A binder at this site on the TerB family tellurite resistance protein from Spirosoma has to reconcile grease with charge. The target's largely helical surface offers nonpolar side chains, including L20, Y63, M67 and F106, alongside the acids E60 and D61 and the basic R68.

Target sequence: MYSPEISLGFGSIVYALSKLDGHVQKEETQIAQFLLSEGPHSALALSGYFLRESVQESAEDAYAFGMRRLIDKRAELTERTKRRFVTILLRVARSHEGMSPAELLFIRTFWRDIQPL

Starting nanobody (VHH): QVQLVESGGGLVQAGGSLRLSCAASGSTSGILEQGWYRQAPGKQRELVATISKFGIIKYADSVKGRFTISRDNAKNTVYLQMNSLKPEDTAVYYCRHRFLTSEGTEAYWGQGTQVTVSS

Folding the sequences together gives this model.
């Protein structure tokens, strides 16, 4: 199991995906809450998401915060965990009307950014 | 280290156009956001336009519809097309890039390029 810091960081990354268009959709929030609740340290992952939503943090700042947490704890990131993270992002992005080009680019960028970790 | 070099500033009459360029040299891995800020004499530096690594674009209200930010990743260059220029657009324009580094999030600034819009 990975540390709470990774869960906090990933919650922030899921928020960044949801915030890409400037507005978080209710359907995305619901699926994000469900998927983050199934993971380790779920209360902290949810805090990573919902505290940022409450202050309307930008997608870029949330991504930077989340990636910093993953980089700091990169020794704990297995290939299985990296794939699970991408799968969660895909499910959130598809929670309504399909995936936008911006969301696809975000997920591809995230996969590229975590590969060398 | 990343170095940012602005070009394209100058003197132009009101209603005219200028295109600013910001060329980046050095490592550009980890980029989060690229943008333009300006500072008029006696005023604080203000955001003009930004473009994120994900393609999200923001403009200051005062330039919406007149200015367009764009980038060419192959040339490591960010542009600001400035149309319908007004005397109040007179300022030093600065390029800024934000990066995710091993030390956190860091910002780098160019030296600035003067834009002067005459009546």
């Amino acid at each position: 199991m990975y540390s709470p810091e990774i869960s906090l960081g990933f919650g922030s990354i899921v928020y960044a995906l949801s915030k890409l268009d400037g507005h978080v959709q209710k359907e995305e929030t619901q699926i994000a809450q469900f998927l983050l609740s199934e993971g380790p340290h779920s209360a902290l992952a949810l805090s990573g998401y919902f505290l940022r939503e409450s202050v309307q943090e930008s997608a870029e700042d949330a991504y930077a915060f989340g990636m910093r947490r993953l980089i700091d704890k990169r020794a704990e990131l297995t290939e299985r965990t990296k794939r699970r993270f991408v799968t969660i992002l895909l499910r959130v992005a598809r929670s309504h009307e399909g995936m936008s080009p911006a969301e696809l680019l975000f997920i591809r960028t995230f996969w590229r950014d975590i590969q060398p970790l | 280290q990343v170095q940012l070099v602005e070009s394209g500033g100058g003197l132009v009459q009101a209603g005219g156009s200028l295109r600013l360029s910001c060329a980046a040299s050095g490592s550009t891995s980890g980029i989060l956001e690229q943008g333009w800020y300006r500072q008029a004499p006696g005023k604080q530096r203000e955001l003009v336009a930004t473009i994120s690594k994900f393609g999200i674009i923001k403009y200051a209200d005062s330039v919406k519809g007149r200015f367009t930010i764009s980038r060419d990743n192959a040339k490591n260059t960010v542009y600001l097309q400035m149309n319908s220029l007004k005397p109040e657009d007179t300022a030093v324009y600065y390029c800024r890039h934000r990066f995710l580094t091993s030390e956190g999030t860091e910002a780098y600034w160019g030296q600035g390029t003067q834009v002067t819009v005459s009546s």

All structures and outcomes here are computed, so each verdict reflects a predicted interface rather than an experiment. Numbering runs sequentially along each chain, not by an antibody scheme. Each mutant is built on, and compared with, the best design so far, the incumbent.

## Mutant 1: positions 32 and 100

Changing L to Y at position 32 and L to V at position 100 is predicted to impair binding. In the starting nanobody, L32 in CDR1 rests against target A64, while L100 in CDR3 grazes target A64, M67, R68 and I71. The mutant has no reliable pose; tyrosine may be too bulky, or valine too short.

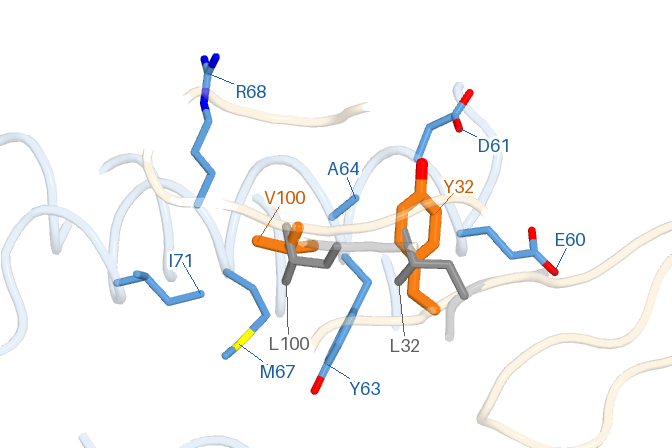
L to Y at 32 and L to V at 100 near target A64, M67 and R68, with old side chains gray, new ones orange and target residues blue. Here and below, any dashes link polar atoms that lie close in one sampled model; the text goes by what most predictions agree on, which may be fewer bonds.

## Mutant 2: positions 56 and 98

With I to L at position 56 and R to K at position 98, predicted binding is weaker. Binder I56 in CDR2 only brushes target L20 and E60, but R98 in CDR3 forms a salt bridge with target D61. Lysine keeps the charge with less reach, though the uncertain pose leaves the cause open.

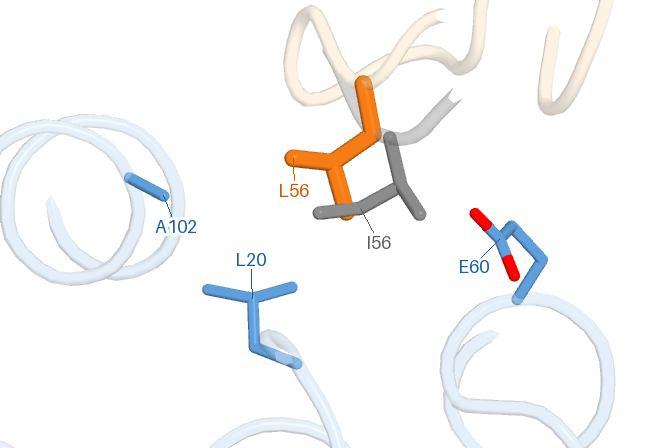
I to L at 56, with target L20, E60 and A102.

## Mutant 3: positions 32 and 53

The pairing of L to W at position 32 and K to Y at position 53 scores below the incumbent. Binder K53 in CDR2 lies against target T109 and pairs with target D113. Tyrosine gives up that charge, and tryptophan may crowd target A64, but no dependable pose shows which matters.

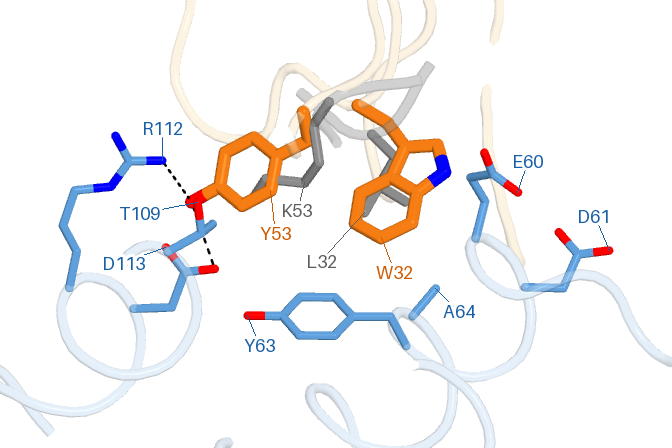
L to W at 32 and K to Y at 53, with target A64, T109 and D113.

## Mutant 4: positions 32, 54 and 98

Together, L to V at position 32, F to P at position 54 and R to Y at position 98 come out behind in the prediction. Binder F54 in CDR2 nestles among target L20, Y63, F106 and T109. This mutant, which cannot be placed confidently, removes both that ring and the charge facing target D61.

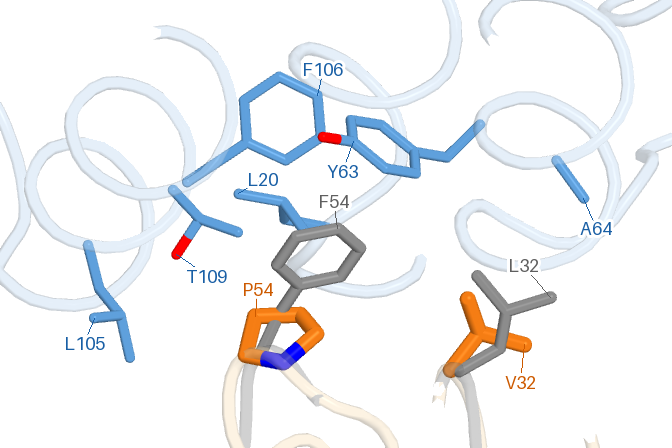
L to V at 32 and F to P at 54, laid onto the incumbent's pose, with target L20, Y63, A64 and F106.

## Mutant 5: positions 53 and 54

A mutant with K to M at position 53 and F to I at position 54 is predicted to bind worse. Its pose is unresolved. Methionine cannot pair with target D113, and branched isoleucine may fit poorly where a flat ring meets target Y63 and F106.

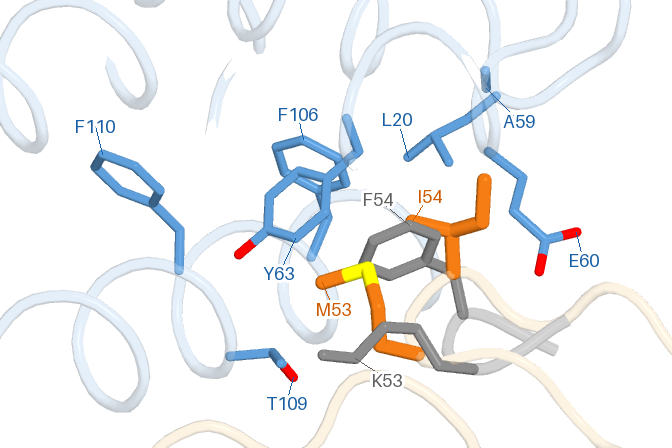
K to M at 53 and F to I at 54, with target Y63, F106 and T109.

## Mutant 6: positions 32 and 54

Predicted binding weakens with L to I at position 32 and F to E at position 54. No firm pose emerges. The change facing target A64 is modest, so the likelier cost is a carboxylate in the nonpolar patch around target L20 and F106.

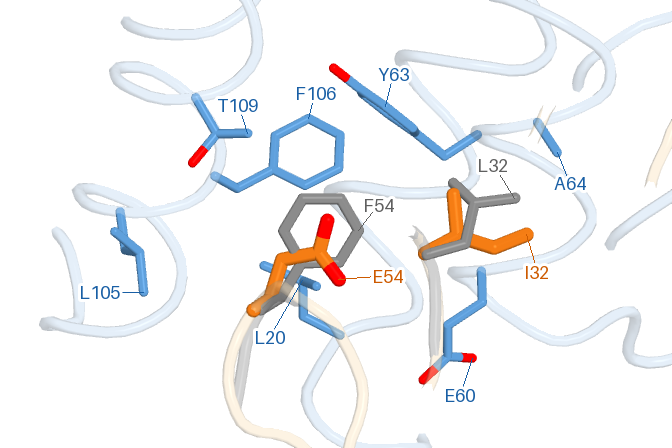
L to I at 32 and F to E at 54, laid onto the incumbent's pose, with target L20, A64 and F106.

## Mutant 7: positions 54, 102 and 104

Combining F to H at position 54, S to T at position 102 and G to D at position 104 scores below the incumbent. In CDR3, binder S102 makes a backbone hydrogen bond with target R68, which binder G104 scarcely reaches. With the pose uncertain, either a more polar ring at 54 or a disturbed loop could be responsible.

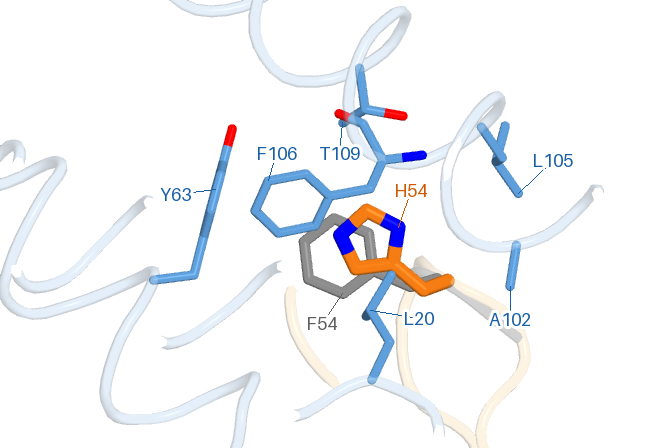
F to H at 54, laid onto the incumbent's pose, with target L20, Y63 and F106.

## Mutant 8: positions 53 and 104

With K to Y at position 53 and G to P at position 104, predicted binding is about unchanged. Binder Y53 trades the salt bridge to target D113 for packing against target R112, keeping target T109; binder P104 still just skims target R68. Elsewhere, binder K58 pairs with target E60 and binder L100 meets target D113. The lysine thus seems dispensable, casting suspicion on the tryptophan in mutant 3. The starting design stays the incumbent.

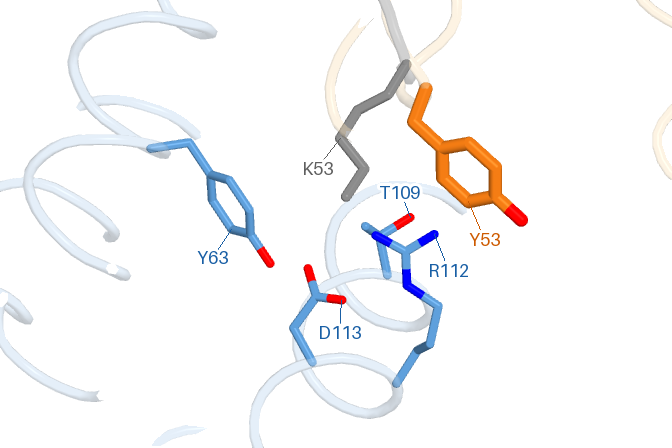
K to Y at 53, with target T109, R112 and D113.

## Mutant 9: positions 54 and 101

Changing F to L at position 54 and T to Q at position 101 comes out behind in the prediction. Leucine offers less surface to target Y63 and F106, while glutamine might disturb the backbone hydrogen bond between binder T101 and target R68. No trustworthy pose separates these explanations.

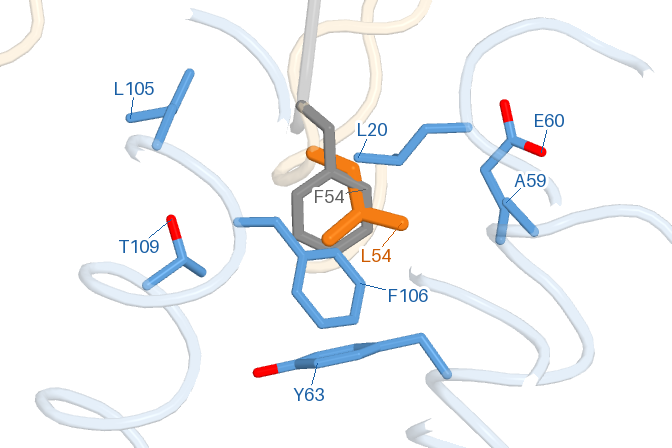
F to L at 54, with target L20, Y63 and F106.

## Mutant 10: positions 32 and 98

The mutations L to N at position 32 and R to N at position 98 are predicted to impair binding. The pose is again doubtful. Asparagine supplies neither a greasy partner for target A64 nor a positive charge for target D61.

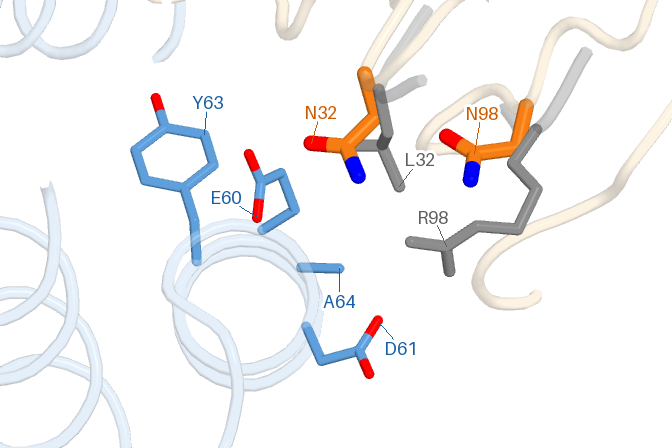
L to N at 32 and R to N at 98, with target D61 and A64.

## Mutant 11: positions 54, 100 and 102

The set of F to D at position 54, L to I at position 100 and S to R at position 102 is predicted to bind worse. It has no settled pose. Aspartate plausibly clashes with the nonpolar patch around target F106, and the new arginine may repel target R68.

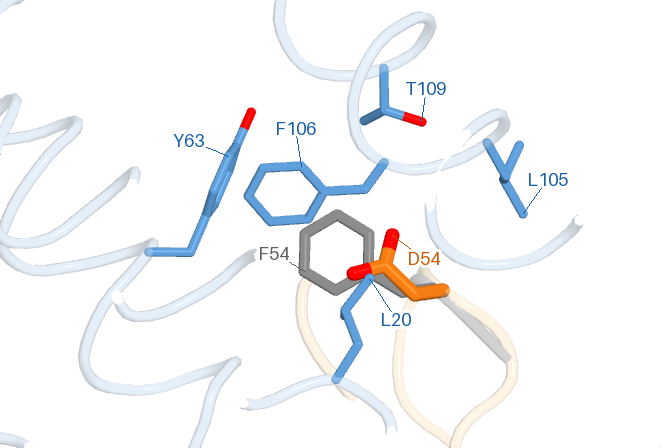
F to D at 54, laid onto the incumbent's pose, with target L20, Y63 and F106.

## Mutant 12: positions 52 and 104

With S to N at position 52 and G to S at position 104, predicted binding is stronger. Binder N52 in CDR2 preserves serine's hydrogen bond and packing with target E60. Binder S104 adds a backbone hydrogen bond to target R68, a plausible source of the gain, although neither mutation is tested alone. This becomes the incumbent.

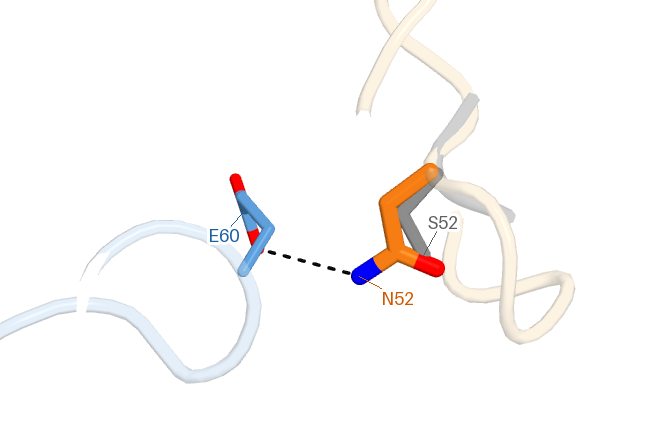
S to N at 52, with target E60.

## Mutant 13: positions 54, 56 and 100

Introducing F to L at position 54, I to L at position 56 and L to M at position 100 scores far below the new incumbent. There, binder I56 grazes target L20 and A102, and binder L100 lies against target M67 and I71. The mutant lacks a credible pose; earlier results make the missing ring at 54 a leading suspect.

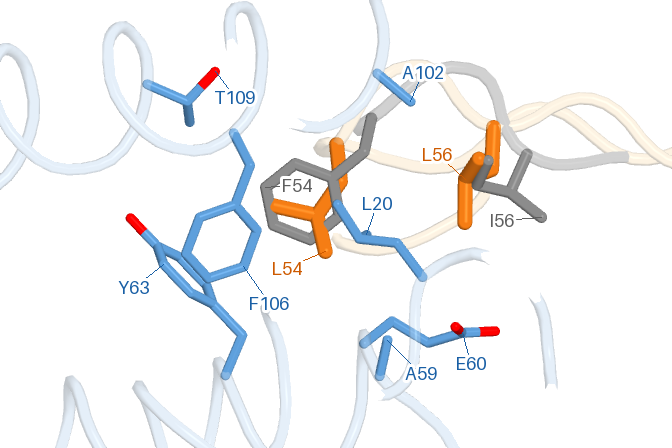
F to L at 54 and I to L at 56, with target L20, Y63, A102 and F106.

## Mutant 14: positions 54 and 102

Predicted binding is much weaker with F to L at position 54 and S to T at position 102. No reliable pose results. Threonine's branch could strain the loop at target R68, but leucine at 54 recurs across different losing combinations, suggesting that target Y63 and F106 need more than hydrophobicity.

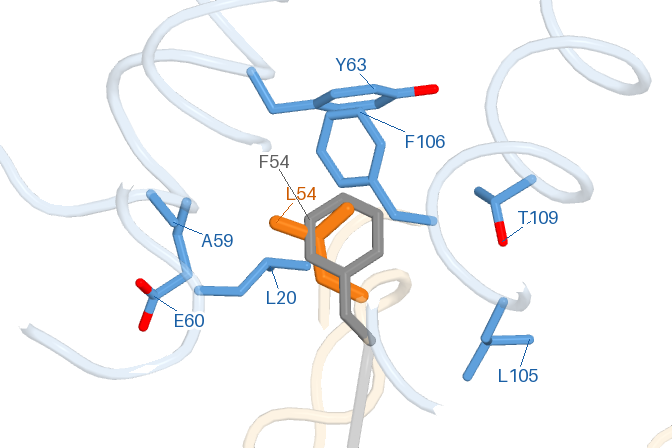
F to L at 54, with target Y63, F106 and T109.

## Mutant 15: positions 102 and 103

The combination of S to F at position 102 and E to G at position 103 comes out far behind in the prediction. Binder E103 hardly contacts target R68, whereas binder S102 bonds to it through the backbone. The pose is uncertain, but a bulky ring beside a flexible glycine may reshape this loop.

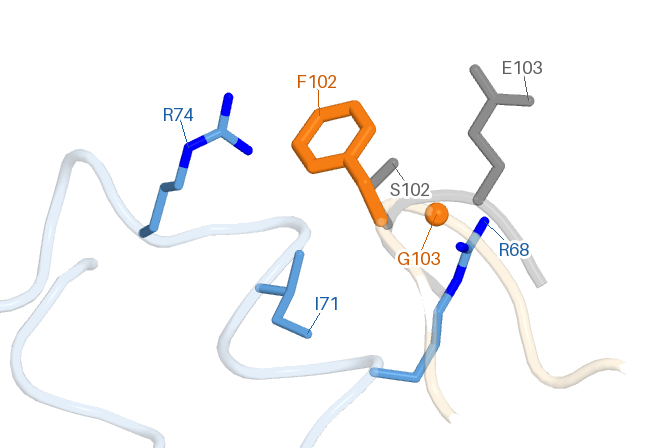
S to F at 102 and E to G at 103, with target R68, I71 and R74.

## Mutant 16: positions 53, 103 and 105

Together, K to I at position 53, E to T at position 103 and T to N at position 105 are predicted to improve binding. In the incumbent, binder K53 pairs with target D113 but also approaches the like-charged target R112. Isoleucine sheds both interactions and contact with target Y63, keeping target T109. Binder positions 103 and 105 remain peripheral, and binder L100 leaves target I71. Relieved repulsion may explain the gain. This becomes the incumbent.

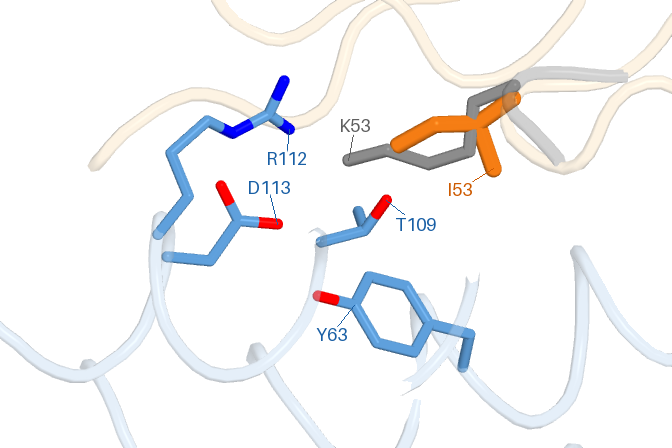
K to I at 53, with target T109, R112 and D113.

## Mutant 17: positions 53 and 98

With I to K at position 53 and R to K at position 98, the design is predicted to bind far worse. Binder K53 regains both the salt bridge to target D113 and the repulsion from target R112, while binder K98 still pairs with target D61. Binder L100 now meets target R68, but binder T101 and S102 lose their backbone bonds to it, and binder K58 releases target E60. Either lysine may unsettle the wider interface.

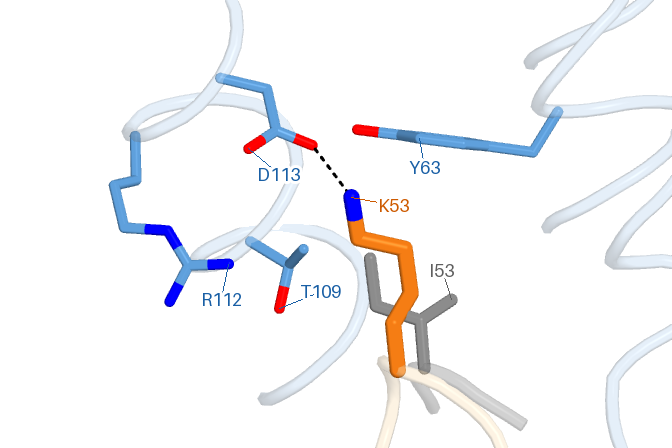
I to K at 53, with target Y63, R112 and D113.

## Mutant 18: positions 56 and 100

Changing I to V at position 56 and L to M at position 100 scores above the incumbent. The smaller binder V56 eases off target L20, while flexible M100 retains target A64 and M67 and reaches target R68. Binder R98 gains a salt bridge to target E60 as binder K58 loses one. Methionine's reach may help, and it is probably not what hurts mutant 13. Both mutations are kept.

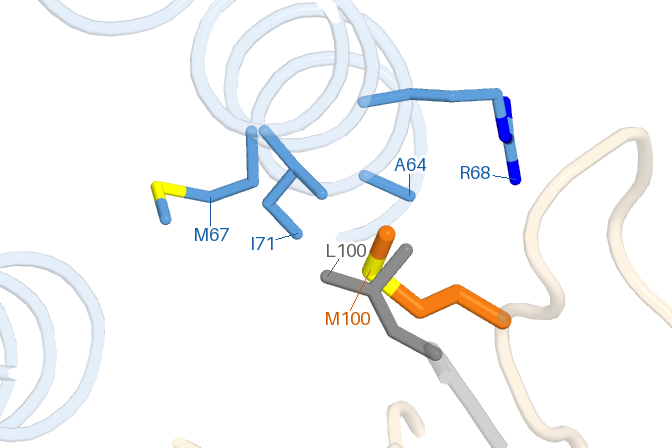
L to M at 100, with target A64, M67 and R68.

## The resulting design

Mutant 18, which carries the mutations of mutants 12 and 16, is the best overall. It scores far above the start, with a moderately confident predicted interface.

Final sequence: QVQLVESGGGLVQAGGSLRLSCAASGSTSGILEQGWYRQAPGKQRELVATINIFGVIKYADSVKGRFTISRDNAKNTVYLQMNSLKPEDTAVYYCRHRFMTSTSNEAYWGQGTQVTVSS

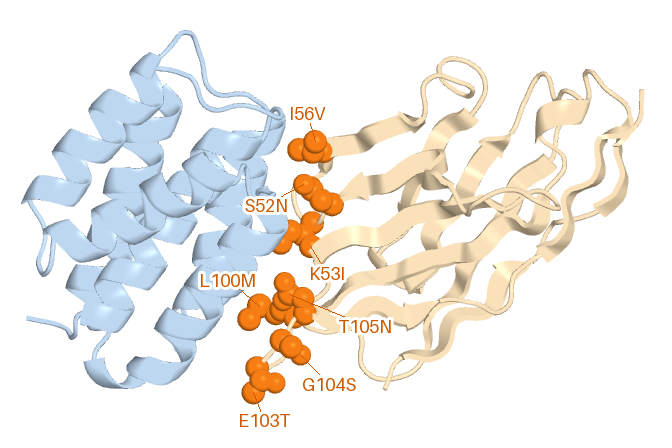
The final complex, with the target pale blue, the binder pale orange and side chains that differ from the start as orange spheres.

## What the target wants

The predictions favor phenylalanine at binder position 54, against target L20, Y63, F106 and T109; leucine at 32, against target A64; and arginine at 98, facing target E60 and D61. Every mutant altering one of these falls behind, though always with other mutations present.

Around target R68, they favor a neutral, polar CDR3 stretch, with backbone hydrogen bonds from binder T101, S102 and S104 and, in the final model, a hydrogen bond from binder N105. They also favor a flexible hydrophobe at binder position 100, a hydrogen bond donor at 52 for target E60, and an uncharged side chain at 53 for target T109.

The predictions argue against branching or bulk at binder position 102, positive charge near target R112, and assuming that leucine can replace phenylalanine or lysine can replace arginine. Binder E33 remains near the like-charged target E60, an untested place to look next.